The target is small ribosomal subunit protein bS16 from Pseudomonas syringae pv. syringae.

Target sequence: MLTIRLALGGSKKRPFYHLTVTDSRNARDGSHKEQVGFFNPVARGQEIRLSVNEERVNYWLSVGAQTSERVAQLLKEHNKTKAAA

Starting nanobody (VHH), numbered sequentially rather than by an antibody scheme: EVQLVESGGGLVQPGGSLRLSCAASGRTSDIIYEAWYRQAPGKGRELVAGILLGTRTLYADSVKGRFTISRDNAKNTLYLQMNSLRPEDTAVYYCVAMTVDDDEGNPLSAKQSTYWGQGTLVTVSS

Structure prediction before any mutation:
Amino acid sequence: MLTIRLALGGSKKRPFYHLTVTDSRNARDGSHKEQVGFFNPVARGQEIRLSVNEERVNYWLSVGAQTSERVAQLLKEHNKTKAAA
Amino acid sequence: EVQLVESGGGLVQPGGSLRLSCAASGRTSDIIYEAWYRQAPGKGRELVAGILLGTRTLYADSVKGRFTISRDNAKNTLYLQMNSLRPEDTAVYYCVAMTVDDDEGNPLSAKQSTYWGQGTLVTVSS
Repeated sequence: MLTIRLALGGSKKRPFYHLTVTDSRNARDGSHKEQVGFFNPVARGQEIRLSVNEERVNYWLSVGAQTSERVAQLLKEHNKTKAAA
Repeated sequence: EVQLVESGGGLVQPGGSLRLSCAASGRTSDIIYEAWYRQAPGKGRELVAGILLGTRTLYADSVKGRFTISRDNAKNTLYLQMNSLRPEDTAVYYCVAMTVDDDEGNPLSAKQSTYWGQGTLVTVSS
């Protein structure tokens, strides 16, 4: 099952997440397909809180990938921010 | 709770054009992604074109330059303009929409759902 999910990055003091396409069938080799964005929950100042590579997300959804609940929420948030701007 | 209805399929000669429509109804404001897929007789389903957040488009290599996906937000309708049609484009074409729905007041409850139309047949033949 292809899934777009958050993968933990950064440090324990400054968590940082990648939006990562993975294949859940093959957990043994950590089947990381692609990073398609990032989410910085502790972004400050000029730091970008949420970045979505729309072209790559479009591709993976088009080939049947699903999203985790956390990623689904972030995509909906991204859509609202984009429409308001 | 999104309903999708395709229309515009039919018989057309090679080199001809058709425009497919997909009317969406229900909770259409939750749609984040839409696409056209097709399935030829005896073959698997394949992506034709996708549109993310109403703006970012993607096309299968086999249709680039010939097909155009677009959306009319006022009508909640997805289109596929098919030009320079070939016999290998013969297939049932399906409209797809992906939604994200959450419980009001609980953003951690976001859930993705995928909806398919019933399909419209396109035949390209002399």

Every structure and effect described here comes from a computed prediction of the interface, not from measurement.

## Candidate 1: L53T

The predicted outcome of L53T, in the binder's CDR2, is no real change in binding. Neither the starting design nor this smaller, more polar variant docks convincingly, so there are no contacts to compare. The start remains the best design so far.

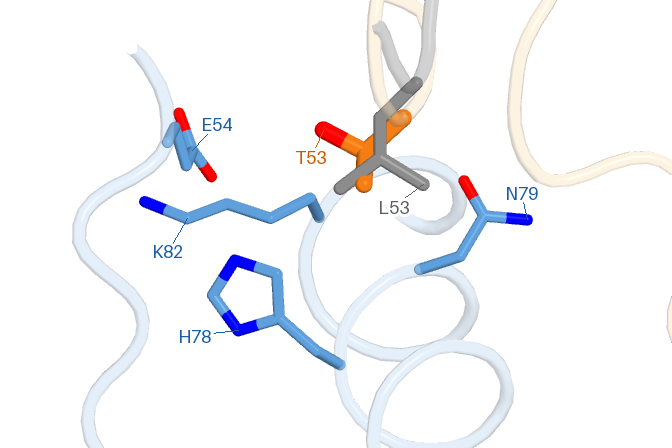
L53T with target Glu54, His78, Asn79 and Lys82, showing the old side chain in gray, the new one in orange and target residues in blue. The close-ups each come from a single predicted structure, whose polar contacts are dashed; some don't hold up in repeat predictions, and the text doesn't count them.

## Candidate 2: Y33N

For this binder, Y33N in CDR1 is predicted to hinder binding. An aromatic ring gives way to a small amide, which may remove useful surface, but neither form is placed reliably enough to tell. The binder keeps Tyr33.

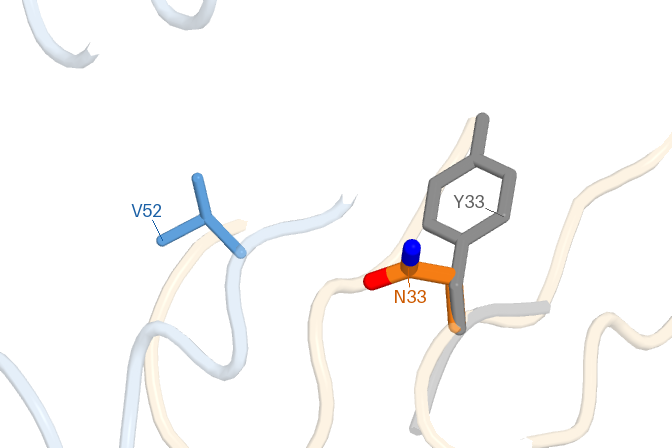
Y33N with target Val52, the old binder laid onto the new pose.

## Candidate 3: M98W

With M98W in CDR3, the nanobody is modelled to bind more loosely. A rigid indole may be harder to accommodate than flexible methionine, though the docking is too uncertain to show a clash. The substitution is dropped.

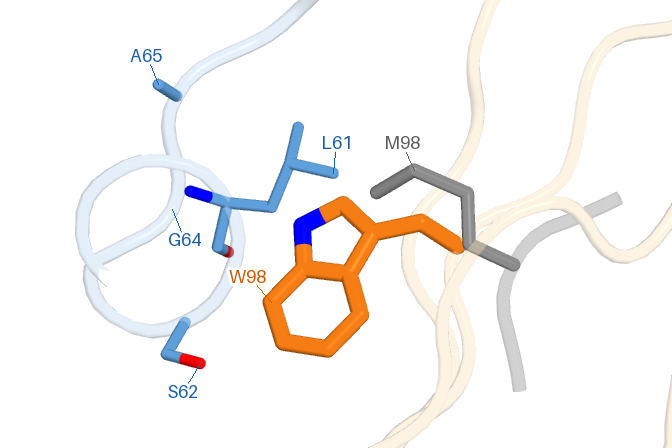
M98W with target Leu61, Ser62, Gly64 and Ala65.

## Candidate 4: D102W

The D102W form of the binder is expected to grip the target less tightly. CDR3 loses a negative charge and gains a large ring, and without a dependable pose we cannot say which matters. The binder retains Asp102.

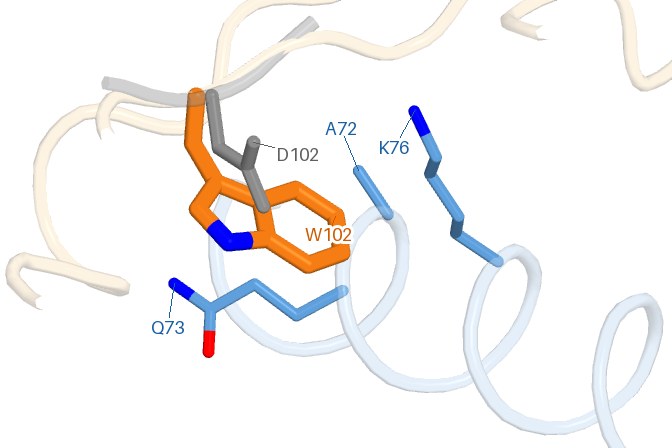
D102W with target Ala72, Gln73 and Lys76.

## Candidate 5: Q112Y

The computed outcome of Q112Y, further along CDR3, is a loss of binding. Tyrosine may be too bulky here, but the complex is still poorly defined and offers no contacts to support that reading. It is not kept.

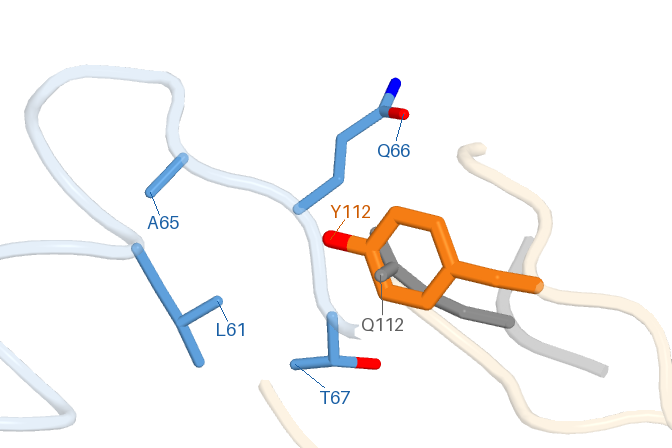
Q112Y with target Leu61, Ala65, Gln66 and Thr67.

## Candidate 6: Q112T

At the same position, Q112T is predicted to be binding-neutral. This variant does settle into a defined pose, with its short threonine against Ala72 in a target helix. That brings no clear advantage, and the start is still the best design so far.

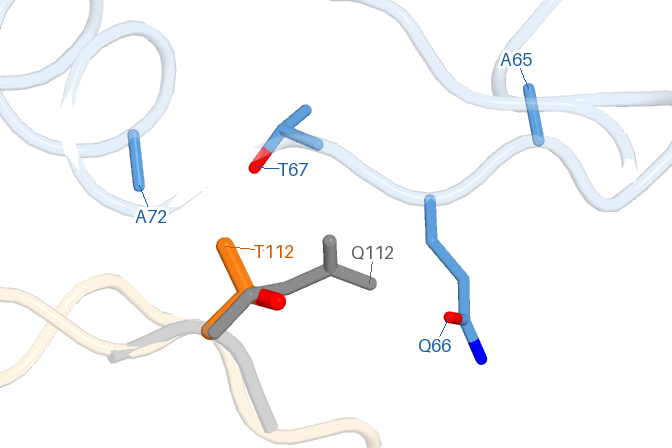
Q112T with target Ala65, Gln66, Thr67 and Ala72.

## Candidate 7: R56T

With R56T in CDR2, the nanobody is predicted to bind more tightly. Where the arginine form has no settled placement, binder Thr56 lies against target Glu54 and Glu55, hydrogen-bonds to Glu54, and makes a backbone hydrogen bond to target Asn58.

One might expect arginine to suit these glutamates. The likely explanation is that a short hydroxyl side chain lets the loop sit close to the helix, where its backbone can also engage. R56T is carried forward.

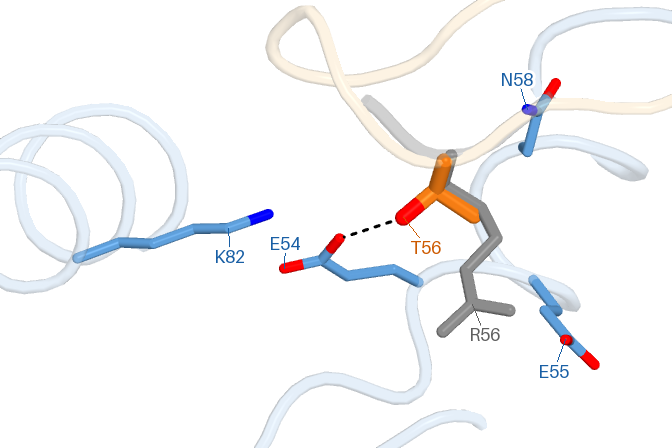
R56T with target Glu54, Glu55, Asn58 and Lys82.

## Candidate 8: L58S

The L58S form is modelled to grip less tightly than the best design so far, which now carries R56T. Binder Leu58, in CDR2, rests against target Asn58 and Tyr59, and with serine the docking becomes uncertain again. Serine is probably too small and polar to cover that surface, so leucine stays.

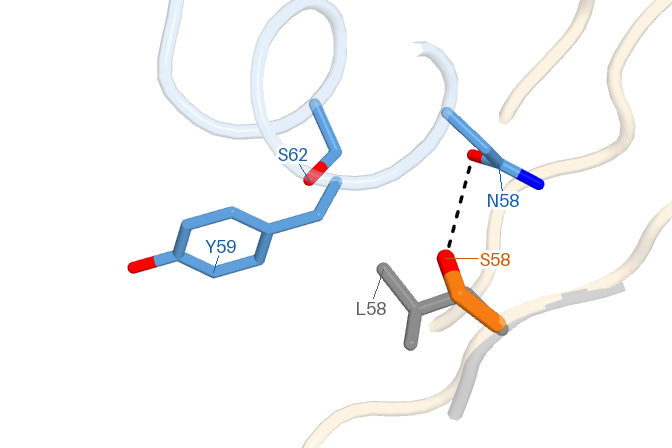
L58S with target Asn58, Tyr59 and Ser62.

## Candidate 9: Q112A

The outcome of Q112A is no real change in predicted binding. Binder Gln112 hydrogen-bonds to both the backbone and the side chain of Thr67 in a target loop, whereas alanine only grazes that residue. Those bonds seem to be worth little, perhaps because water can satisfy the same groups. Glutamine is retained.

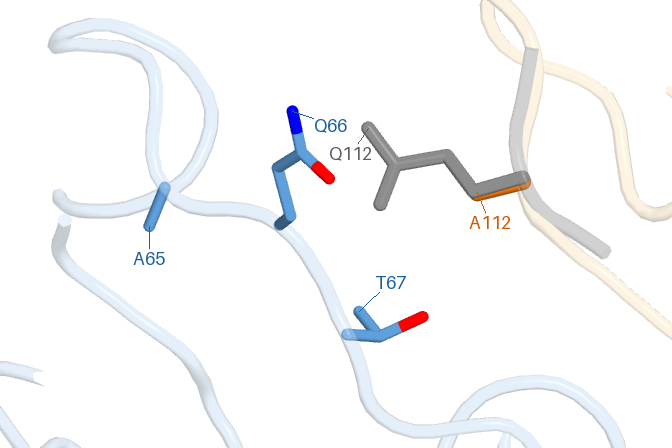
Q112A with target Ala65, Gln66 and Thr67.

## Candidate 10: G50H

For this binder, G50H in CDR2 is predicted to hinder binding severely. Binder Gly50 makes only glancing contact with target Asn58, yet with histidine the complex loses its defined arrangement. There may be no room for a ring, or the local fold may depend on glycine. The substitution is discarded.

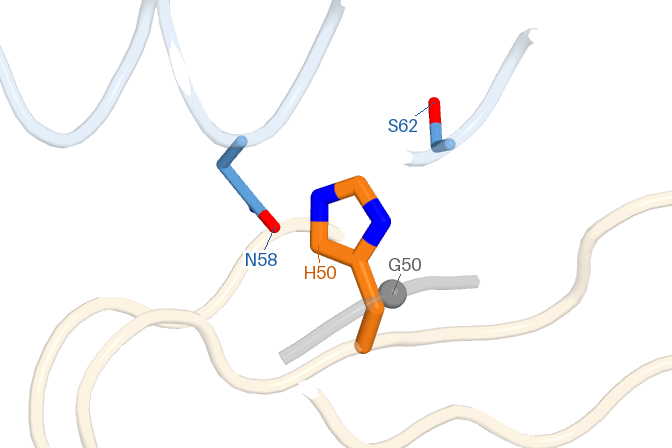
G50H with target Asn58 and Ser62.

## Candidate 11: I32L

With I32L in CDR1, the nanobody is expected to bind much like the best design so far. Binder Ile32 contacts target Leu75, and leucine keeps that contact while also reaching target Lys76 and Asn79. The wider reach brings no evident benefit, suggesting that either aliphatic shape serves. Isoleucine stays.

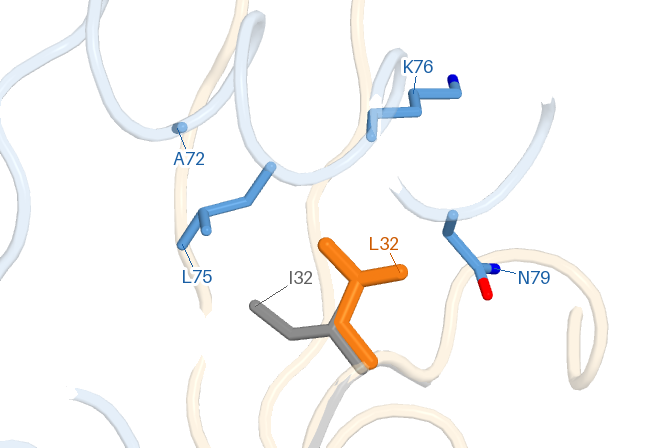
I32L with target Ala72, Leu75, Lys76 and Asn79.

## Candidate 12: T56V

The T56V form is predicted to hold the target less tightly, and its placement is no longer reliable. Valine has nearly the shape of threonine but carries a methyl in place of the hydroxyl, so it cannot hydrogen-bond to target Glu54. This suggests that binder position 56 needs the hydroxyl as well as a compact shape. Threonine is kept.

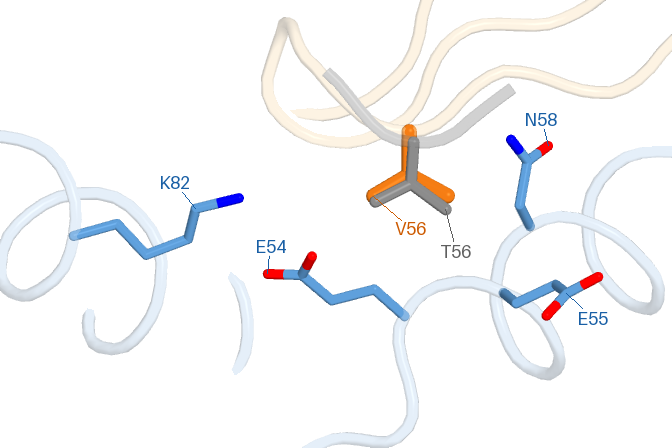
T56V with target Glu54, Glu55, Asn58 and Lys82.

## Candidate 13: P107E

The modelled outcome of P107E in CDR3 is essentially unchanged binding. Proline just brushes target Gln73, while glutamate lies more fully against it. The added contact involves no hydrogen bond or salt bridge and appears to count for little. The binder keeps Pro107.

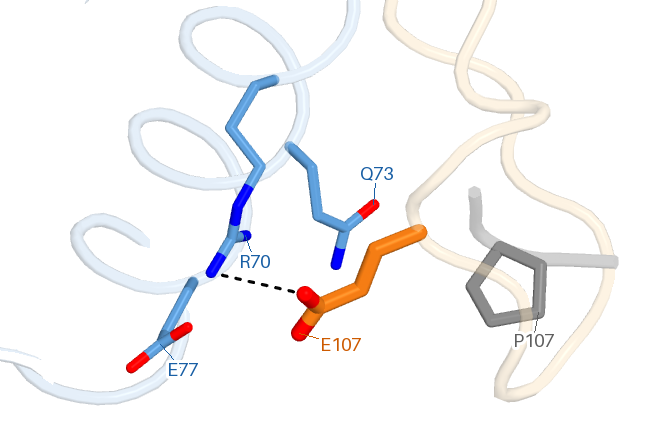
P107E with target Arg70, Gln73 and Glu77.

## Candidate 14: T57Q

T57Q in CDR2 is binding-neutral in the prediction. Both side chains only skim target Asn58. Elsewhere, binder Val100 gains a backbone hydrogen bond to target Lys76, while binder Tyr33 loses its packing against target Asn58. These shifts may cancel, or both may be minor, and the substitution is not taken up.

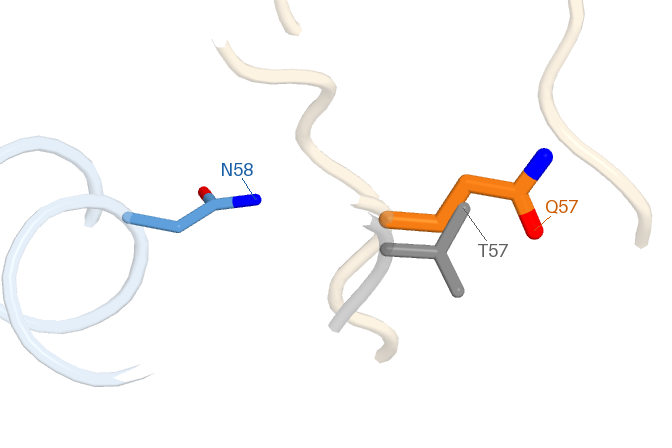
T57Q with target Asn58.

## Candidate 15: L53F

With L53F in CDR2, the nanobody is predicted to bind far more tightly. Binder Leu53 lies against target Glu54, His78 and Asn79. Phenylalanine keeps these contacts and extends to target Leu75 and Lys82, while binder Ile32 now meets target Asn79.

The broad ring probably fills the space between these helical segments better, covering a hydrophobic leucine and the aliphatic part of a lysine. Threonine's earlier lack of effect is compatible with this, since that comparison involved no ring and no defined pose. L53F joins R56T in the best design so far.

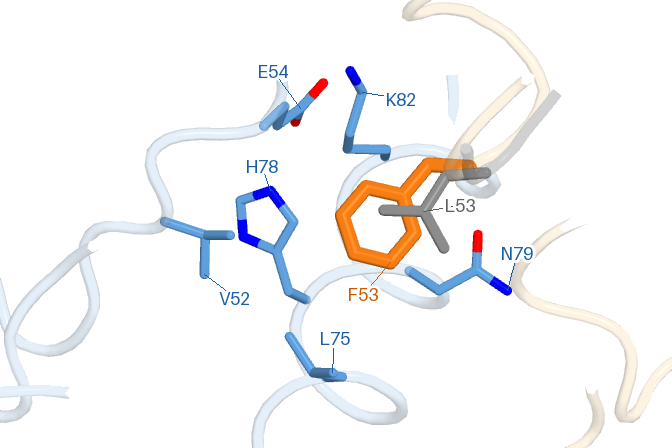
L53F with target Val52, Glu54, Leu75, His78, Asn79 and Lys82.

## Candidate 16: Y33W

The Y33W form is computed to grip the target more tightly. Binder Tyr33 hydrogen-bonds to target Asn58 and sits against that residue, Leu61 and Ser62. Tryptophan preserves the hydrogen bond and the contacts with target Leu61 and Ser62, but gives up the packing against Asn58.

With no new partner, the contacts alone do not explain the gain. The larger ring may cover the same patch more fully, which would also fit the earlier loss with asparagine. Y33W is carried forward.

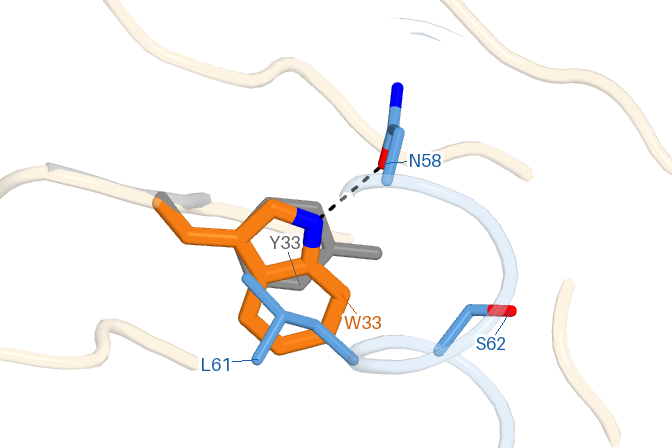
Y33W with target Asn58, Leu61 and Ser62.

## Candidate 17: F53M

The predicted outcome of F53M is a loss of binding. Methionine still reaches target Leu75, His78 and Asn79, but lets go of Glu54 and Lys82. A flexible hydrophobic chain apparently cannot span this site as a flat ring does, so the binder retains Phe53.

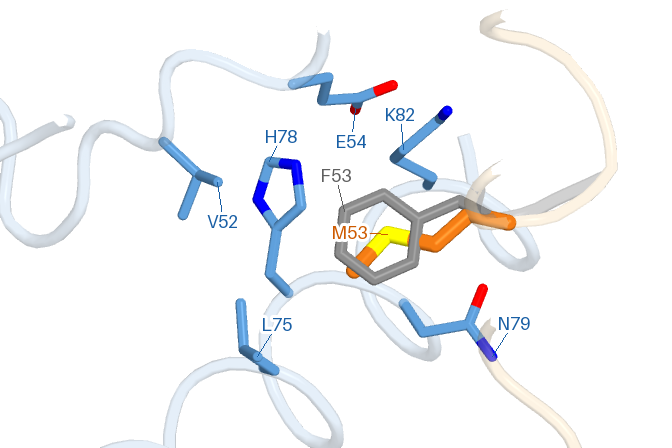
F53M with target Val52, Glu54, Leu75, His78, Asn79 and Lys82.

## Candidate 18: Q112E

For this binder, Q112E is expected to leave binding about the same. Glutamate keeps the hydrogen bonds to target Thr67 and lies against both Gln66 and Thr67, but loses glutamine's hydrogen bond to Gln66. As with alanine, the exact bonding to this loop seems unimportant. Glutamine stays.

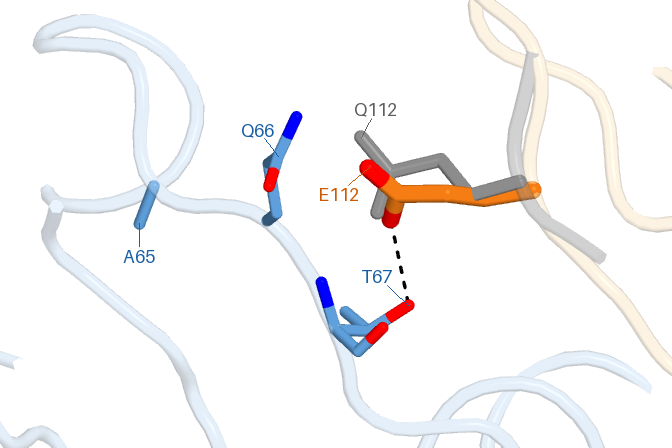
Q112E with target Ala65, Gln66 and Thr67.

## Candidate 19: D102E

With D102E in CDR3, the nanobody is modelled to bind about as well as the best design so far. Binder Asp102 forms a salt bridge with target Lys76, whereas the longer glutamate scarcely makes contact. The bridge therefore seems dispensable, although the retained charge could still contribute. Aspartate is kept.

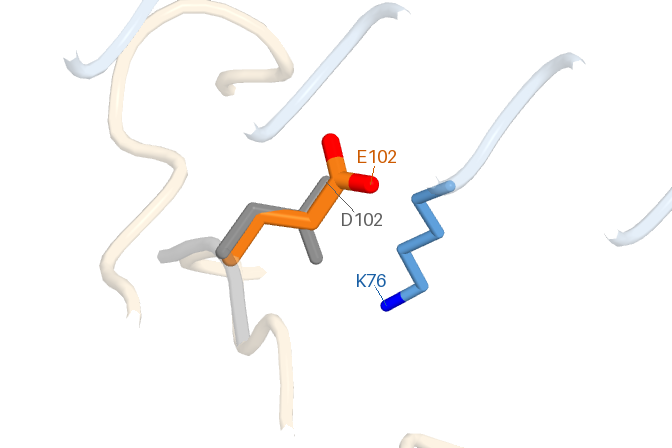
D102E with target Lys76.

## The resulting design

The best design overall carries R56T, L53F and Y33W. It has a confidently modelled interface and is predicted to bind far better than the start.

Final sequence: EVQLVESGGGLVQPGGSLRLSCAASGRTSDIIWEAWYRQAPGKGRELVAGILFGTTTLYADSVKGRFTISRDNAKNTLYLQMNSLRPEDTAVYYCVAMTVDDDEGNPLSAKQSTYWGQGTLVTVSS

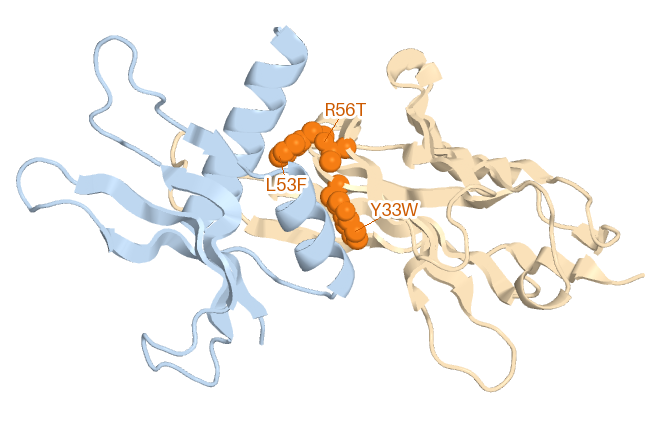
The whole final complex, with the target in pale blue, the binder in pale orange and the side chains that differ from the start as orange spheres.

## What this target wants

The predictions favor a binder that fits CDR1 and CDR2 closely against the target's helices. At binder position 53 they prefer phenylalanine, spanning target Glu54, Leu75, His78, Asn79 and Lys82. Binder position 56 suits a short hydroxyl side chain that can bond to target Glu54. Binder position 33 suits a large aromatic that covers target Leu61 and Ser62 while hydrogen-bonding to Asn58. Binder Leu58, against target Asn58 and Tyr59, is worth preserving, as is binder Gly50.

CDR3 contacts the target's Gln66–Thr67 loop and the helix around Ala72 to Lys76, but tolerates several substitutions at binder positions 102, 107 and 112. Binder position 32 likewise accepts either isoleucine or leucine.

The predictions argue most strongly against histidine at binder position 50. They also disfavor arginine or valine at 56, methionine in place of the ring at 53, and small polar residues at 33 or 58. Bulky aromatics at 98, 102 and 112 look unfavorable too, though that evidence comes only from designs whose docking is uncertain.